# Substitutions in a minibinder against a bacterial MmcQ/YjbR family protein

The starting design was a 69-residue minibinder that lay with its second helix across the target, a bacterial DNA-binding protein of the MmcQ/YjbR family. Every structure and binding effect described here was predicted by computation, and none was measured.

Target sequence: MDAEWLRKLCLSFPGTTEQIQWGYDLLFKVGGKMFAITPLEPAPVCLSFKASPETFAELTERQNIIPAPYLARAQWVGLQTRDALGHDELAELLRESYEMILAKLPKKMQEAIASGRSAGRAGRGGAGRRKKERSLEVAKKLRVGKKRKTRR

Starting binder sequence: QNVENMTPEEFVRHKLAALAEKARDFSALAKKLAAVDPDNTEKIDDLIEKMGMVLMMMDQVIEQLRANQ

Backbone model:
Amino acid sequence: MDAEWLRKLCLSFPGTTEQIQWGYDLLFKVGGKMFAITPLEPAPVCLSFKASPETFAELTERQNIIPAPYLARAQWVGLQTRDALGHDELAELLRESYEMILAKLPKKMQEAIASGRSAGRAGRGGAGRRKKERSLEVAKKLRVGKKRKTRR
Amino acid sequence: QNVENMTPEEFVRHKLAALAEKARDFSALAKKLAAVDPDNTEKIDDLIEKMGMVLMMMDQVIEQLRANQ
């Protein structure tokens, strides 16, 4: 998988937001809780996500899939290569990670996410949807902006 | 440990490593508490998970700072 595929998939899940943490990790969250994390630069683990107990046991027996560092007790797996899983299987596993995190949120928040409504007063920030889908592009701009300093 | 003339990057790495060590100690104690306090096991497991997330992200920063030397 690549970062664009991953971003498109994760952001398709209802209520998902993305965040760059400390300049080095791209996090996908629902209700403020992370369900997937990928580093922006090459690293020994290129994607981590939560699994069920049965899935965790099965996946961590495979080549290039390990218990995520510090998160094995919580049954997060870490992919050591971008091709450790096929796209269809990975998409299902990421959806399952999302669902497990969603289920842990307060019921009121789960209902708000399912209805697609925020408790927002205005609801008129309607032009922002494309800007949200471009948050990864902002991360790319930070790297490309280094190349564009020459106009000064 | 020779901390006296660290570069700023080395200092940040040293502090992050020390924080990671303390976070691991916290996680170990929390696991023990979860084993003997079943009424709070889910809450304690959530704290351990949050600390693990912080540790994973701290390690990523440390690795990137090391690679940039």
């Amino acid at each position: 998988m690549d970062a664009e595929w991953l971003r498109k998939l994760c952001l398709s899940f209802p209520g998902t937001t993305e965040q760059i943490q400390w300049g080095y990790d791209l996090l996908f969250k629902v209700g403020g809780k992370m369900f997937a994390i990928t580093p922006l630069e090459p690293a020994p683990v290129c994607l981590s996500f939560k699994a069920s107990p049965e899935t965790f046991a099965e996946l961590t027996e495979r080549q290039n899939i390990i218990p995520a560092p510090y998160l094995a007790r919580a049954q997060w797996v870490g992919l050591q290569t971008r091709d450790a899983l096929g796209h269809d299987e990975l998409a299902e596993l990421l959806r399952e990670s999302y669902e497990m995190i969603l289920a842990k949120l307060p019921k009121k928040m789960q209902e708000a996410i399912a209805s697609g409504r925020s408790a927002g007063r205005a609801g008129r920030g309607g032009a922002g949807r494309r800007k949200k889908e471009r948050s990864l592009e902002v991360a790319k701009k930070l790297r490309v902006g280094k190349k564009r300093k020459t106009r000064r | 440990q020779n901390v006296e003339n660290m570069t700023p990057e080395e200092f940040v790495r040293h502090k992050l490593a020390a924080l990671a060590e303390k976070a691991r100690d916290f996680s170990a104690l929390a696991k023990k508490l979860a084993a003997v306090d079943p009424d709070n096991t889910e809450k304690i497991d959530d704290l351990i998970e949050k600390m693990g997330m912080v540790l994973m992200m701290m390690d990523q920063v440390i690795e990137q700072l090391r690679a940039n030397q």

In the middle of helix 2, binder Met53, Met56 and Met57 covered a largely hydrophobic surface that included target Trp22, Met34, Ile37, Leu71 and Trp76. Earlier in the helix, binder Asp45, Asp46 and Glu49 met a basic patch formed by target Lys50, Arg73 and Lys104. Toward its end, binder Gln60, Val61 and Gln64 reached the region around target Tyr24, Asp25 and Glu41. Helix 1 touched target Tyr70 and Arg73.

## Round 1: M58F

Replacing Met58 in binder helix 2 with phenylalanine was predicted to be deleterious. Both side chains rested against target Trp22, so the aromatic ring found no new partner. The contacts did not explain the decline, and the starting design remained the current lead.

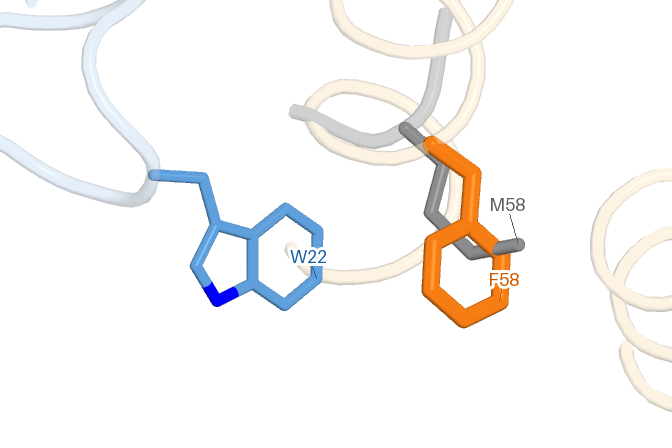
M58F beside target Trp22, with the old side chain in gray, the new one in orange and the target in blue. In every panel, a dashed line is a polar contact in that particular model; only those that persist from model to model count as bonds in the text.

## Round 2: L55E

Glutamate in place of binder Leu55 was predicted to be deleterious and was not kept. Like leucine, it lay against target Tyr70, but the binder shifted. Despite some new contacts, binder Met53 lost target Trp76, Met56 lost target Ile37, and Asp45 lost its salt bridge to target Arg73. A charged group was probably a poorer neighbor for the tyrosine ring than leucine's hydrocarbon tip.

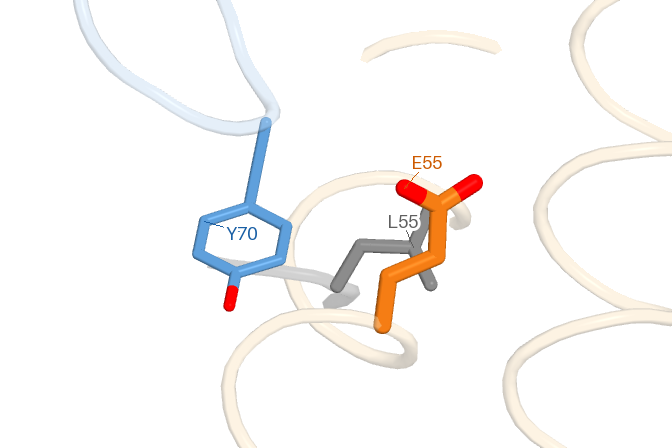
L55E shown with target Tyr70.

## Round 3: E49D

Shortening binder Glu49 to aspartate was predicted to be strongly deleterious. Glutamate had formed salt bridges with target Lys50 and Lys104, touched target Ala74 and accepted a hydrogen bond from target Trp76. With aspartate, the binder could not be placed reliably on the target, and the variant was dropped. Since the charge was unchanged, the result suggested that the carboxylate needed glutamate's extra methylene to reach its partners.

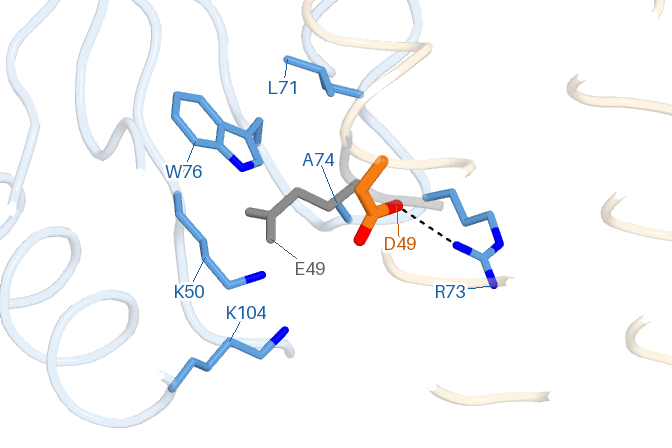
E49D among target Lys50, Ala74, Trp76 and Lys104.

## Round 4: M53S

Serine at binder position 53 was predicted to be strongly deleterious, leaving the current lead unchanged. Met53 had nestled among target Met34, Leu71 and Trp76, whereas the serine variant had no dependable binding arrangement. A small polar side chain presumably left this hydrophobic site unfilled.

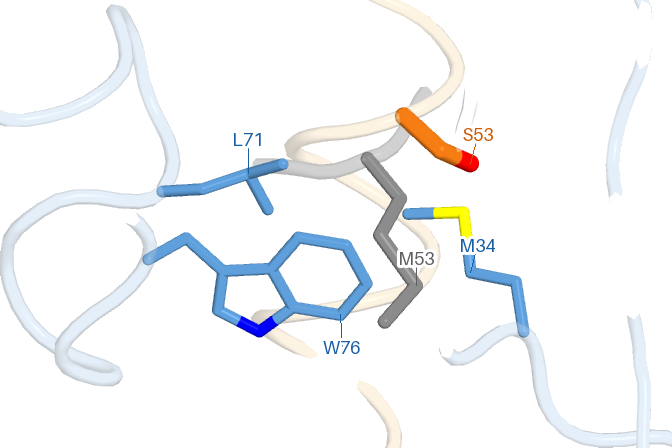
M53S with target Met34, Leu71 and Trp76.

## Round 5: M53T

The exchange of binder Met53 for threonine was also predicted to be strongly deleterious and was discarded. Again the complex was too uncertain for new contacts to be assigned. Threonine has one more methyl group than serine but is still short and polar, so the two rounds pointed to a need for nonpolar length between target Met34, Leu71 and Trp76.

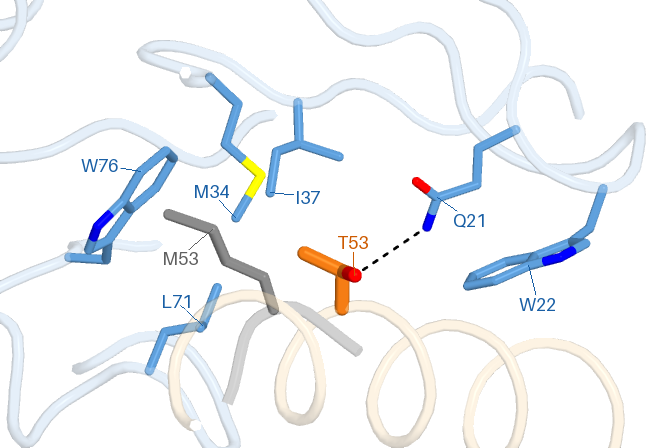
M53T with target Trp22, Met34, Ile37, Leu71 and Trp76.

## Round 6: V54F

Enlarging binder Val54 to phenylalanine was predicted to be deleterious, so valine stayed. Valine had only grazed target Trp22, while the ring made fuller contact and the binder moved. Helix 1 gained polar links to target Glu41 and Asp25, but binder Asp45 and Ile48 both parted from target Arg73. These mixed changes gave no clear cause, though they showed that closer local packing need not improve a design.

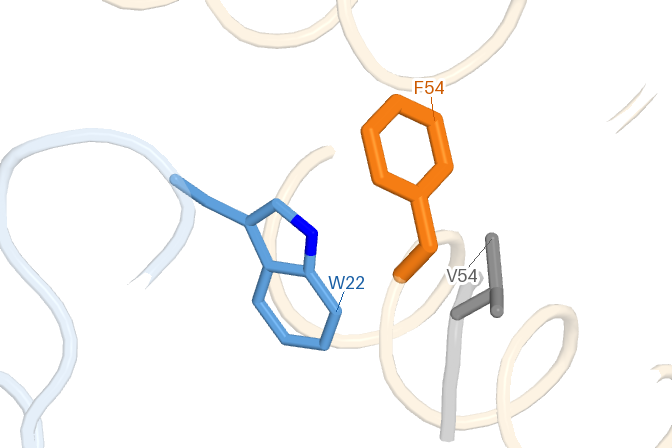
V54F next to target Trp22.

## Round 7: M57E

A glutamate replacing binder Met57 was predicted to be deleterious and was set aside. Methionine had contacted target Gln21, Trp22, Leu27 and Ile37. In a shifted complex, glutamate retained Trp22 and Ile37 but brought its negative charge close to target Asp25. Repulsion, along with the cost of stripping water from a carboxylate, probably made it a poor substitute for a long nonpolar chain.

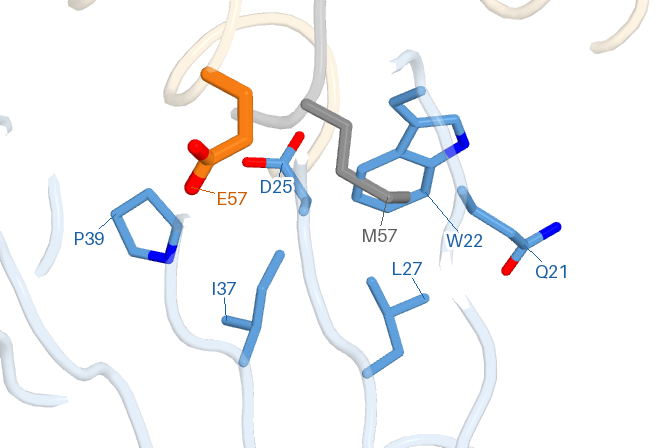
M57E among target Gln21, Trp22, Asp25, Leu27 and Ile37.

## Round 8: L55V

Trimming binder Leu55 to valine was predicted to be deleterious, and the current lead stood. Valine still touched target Tyr70, while farther along the helix binder Gln60 lost contact with target Pro39. Taken with L55E, this suggested that the position benefited from leucine's reach and shape as well as its hydrophobicity.

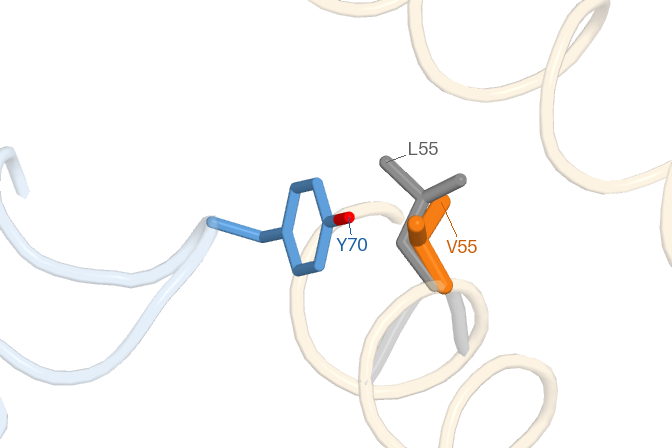
L55V alongside target Tyr70.

## Round 9: E49A

With alanine in place of binder Glu49, the effect was predicted to be strongly deleterious. A methyl group could supply neither the salt bridges to target Lys50 and Lys104 nor the hydrogen bond to target Trp76, and no trustworthy complex emerged. Glutamate was retained. Together, the alanine and aspartate variants implied a need for a carboxylate held at the proper distance from the helix.

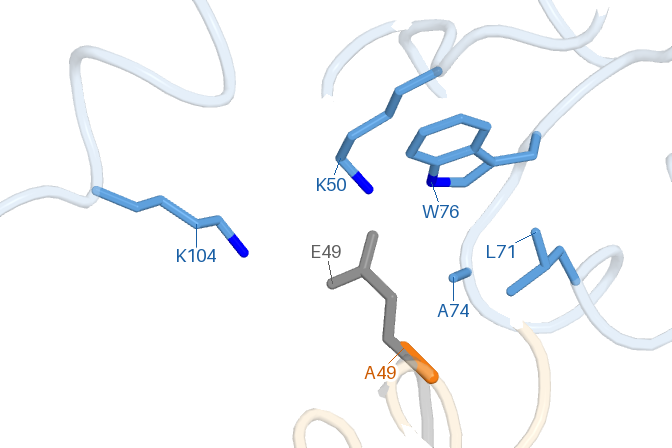
E49A with target Lys50, Ala74, Trp76 and Lys104.

## Round 10: Q60K

The substitution of lysine for binder Gln60 was predicted to be deleterious and was not adopted. Glutamine had lain against target Asp25 and Pro39. Lysine formed a salt bridge with that aspartate and touched target Tyr24, but the binder shifted, and among other changes its Met53 lost target Leu71. The new charge pair may have come at the expense of packing in the center.

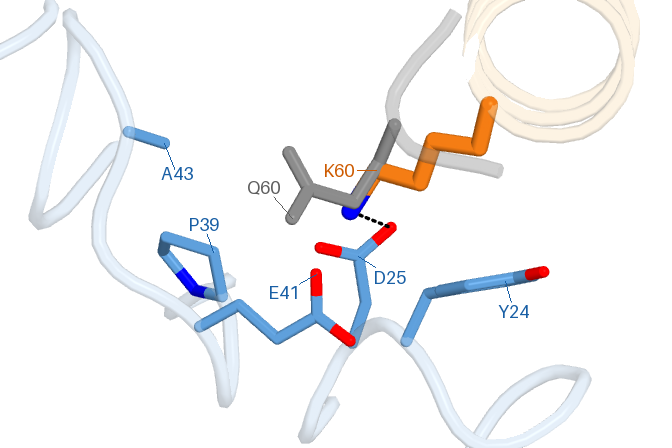
Q60K near target Tyr24, Asp25 and Pro39.

## Round 11: Q60D

Aspartate at binder position 60 was likewise predicted to be deleterious. It contacted target Pro44 in place of Asp25 and Pro39, and the repositioned binder gained helix 1 contacts while losing others to target Arg73 and Ile37. Since either charge moved the binder and fared worse, neutral glutamine appeared better suited to this spot, and it stayed.

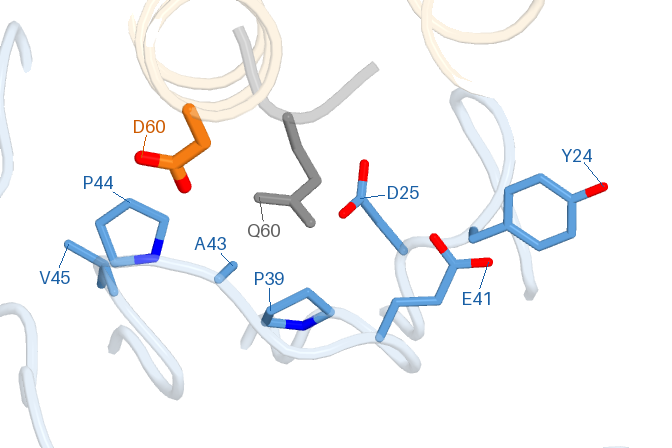
Q60D near target Asp25, Pro39, Glu41 and Pro44.

## Round 12: K50L

Changing binder Lys50 to leucine was predicted to be deleterious, so the starting design was still the current lead. The lysine had sat near target Lys33, a potentially repulsive pairing, yet without it the binder's placement became uncertain. That contact did not account for the result: an apparent charge conflict was not enough to mark the residue as dispensable.

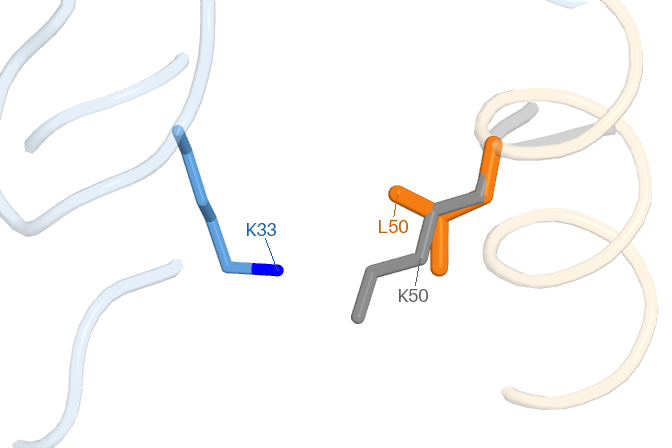
Binder substitution K50L beside target Lys33.

## Round 13: M56F

Phenylalanine in place of binder Met56 was predicted to be beneficial, and this variant became the current lead. Methionine had contacted target Ile37, Ser48 and Leu71, whereas the ring settled against target Val45, Ala68 and Pro69. Its broad, rigid face plausibly suited these nonpolar loop residues.

The binder also shifted. Its His14 gained contacts with target Tyr24 and Glu41, its Lys15 formed a salt bridge with that glutamate, and its Lys50 moved away from target Lys33. Binder Asp45 and Ile48 lost target Arg73. Similar changes had accompanied V54F, so the ring's own fit seemed a likelier cause of the gain than the movement alone.

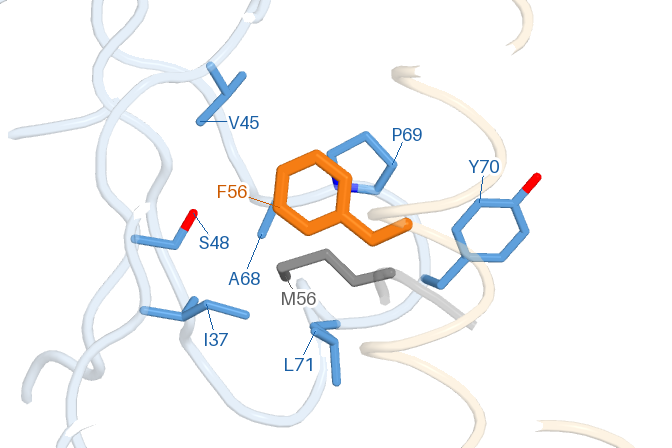
M56F among target Ile37, Val45, Ser48, Ala68, Pro69 and Leu71.

## Round 14: G52Y

On the M56F background, replacing binder Gly52 with tyrosine was predicted to be strongly beneficial. Glycine had scarcely reached the target loop containing Pro69, Tyr70 and Leu71. Tyrosine pressed against the latter two, one helical turn from binder Phe56, although binder Met57 lost contact with target Trp22. The ring probably filled space that glycine had left empty, and removing a flexible glycine may also have steadied helix 2. G52Y+M56F became the current lead.

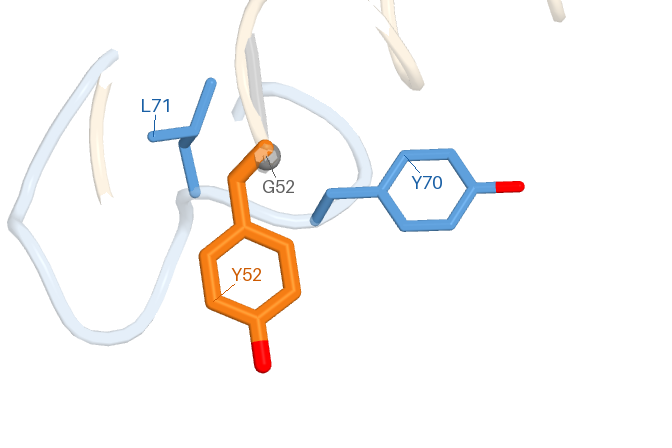
G52Y with target Tyr70 and Leu71.

## Round 15: M57V

Valine at binder position 57 was predicted to be deleterious relative to G52Y+M56F and was not carried forward. In the current lead, Met57 touched target Asp25 and Ile37. Valine kept the aspartate and picked up target Trp22, but no longer reached Ile37. Elsewhere, binder Glu49 lost its salt bridge to target Lys50, and helix 1 lost contacts with target Trp22 and Gly23. Together with M57E, this suggested that the site favored a side chain that was both long and nonpolar.

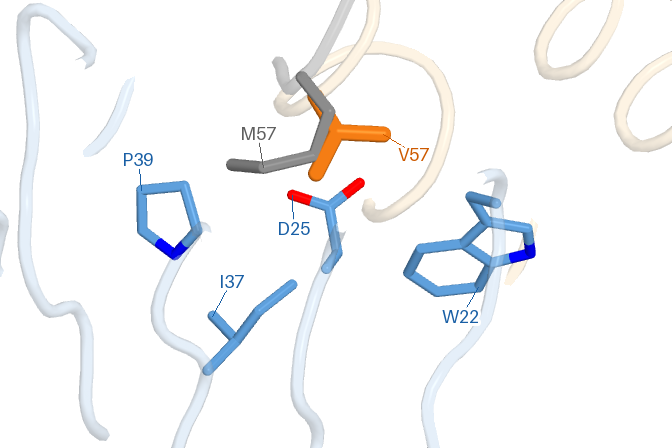
M57V with target Trp22, Asp25, Ile37 and Pro39.

## Round 16: E4A

Substituting alanine for Glu4, in the binder's N-terminal loop, was predicted to be neutral. Glutamate had only brushed target Pro42, and alanine made no persistent contact, as might be expected at the fringe of an interface. The current lead kept Glu4.

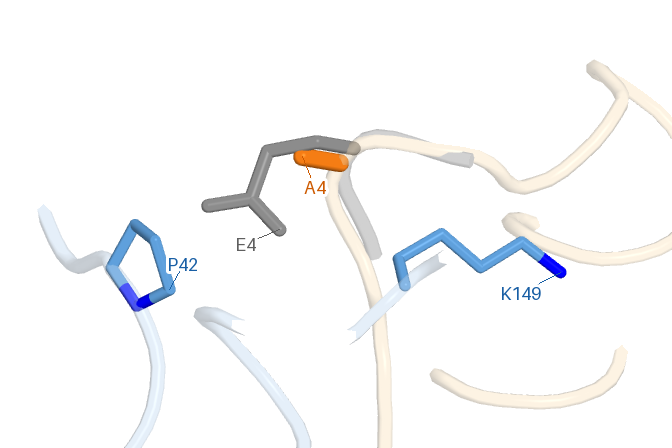
E4A with target Pro42 and Lys149.

## The final design: G52Y+M56F

The best design overall was G52Y+M56F. Relative to the start, the pair was predicted to be strongly beneficial, and the interface was modelled with confidence.

Final binder sequence: QNVENMTPEEFVRHKLAALAEKARDFSALAKKLAAVDPDNTEKIDDLIEKMYMVLFMMDQVIEQLRANQ

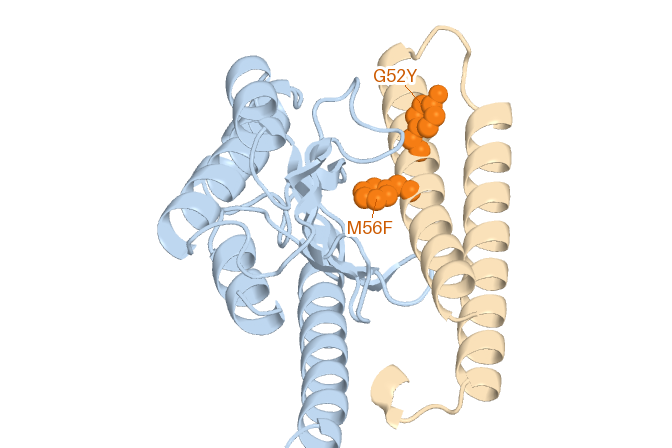
The whole final complex, with the target in pale blue, the binder in pale orange and the G52Y+M56F side chains as orange spheres.

## What this target wants from a binder

The predictions favored a helix with large side chains covering the target's hydrophobic surface. Aromatic rings suited binder positions 52 and 56, with Tyr52 against target Tyr70 and Leu71, and Phe56 against target Val45, Ala68, Pro69 and Leu71. Long nonpolar chains suited positions 53 and 57: in the final complex, Met53 contacted target Trp22, Met34, Ile37, Leu71 and Trp76, while Met57 reached target Ile37 and Asp25.

Beside this core, the predictions favored glutamate at binder position 49, long enough to engage target Lys50 and Trp76. Binder Lys50, Val54, Leu55, Met58 and Gln60 were each preferred to the few alternatives tried. In helix 1, binder His14 and Lys15 paired with target Glu41, and binder Lys22 with target Asp25, though no substitution tested their contribution.

The changes most clearly disfavored were shortening binder Glu49 and placing a small polar residue at position 53. The predictions also argued against acidic or shorter side chains at binder positions 55 and 57, either charge at 60, and leucine at 50. Aromatic bulk paid off according to location: it was favored facing the target loop from Ala68 to Leu71, but not at binder positions 54 and 58 facing target Trp22.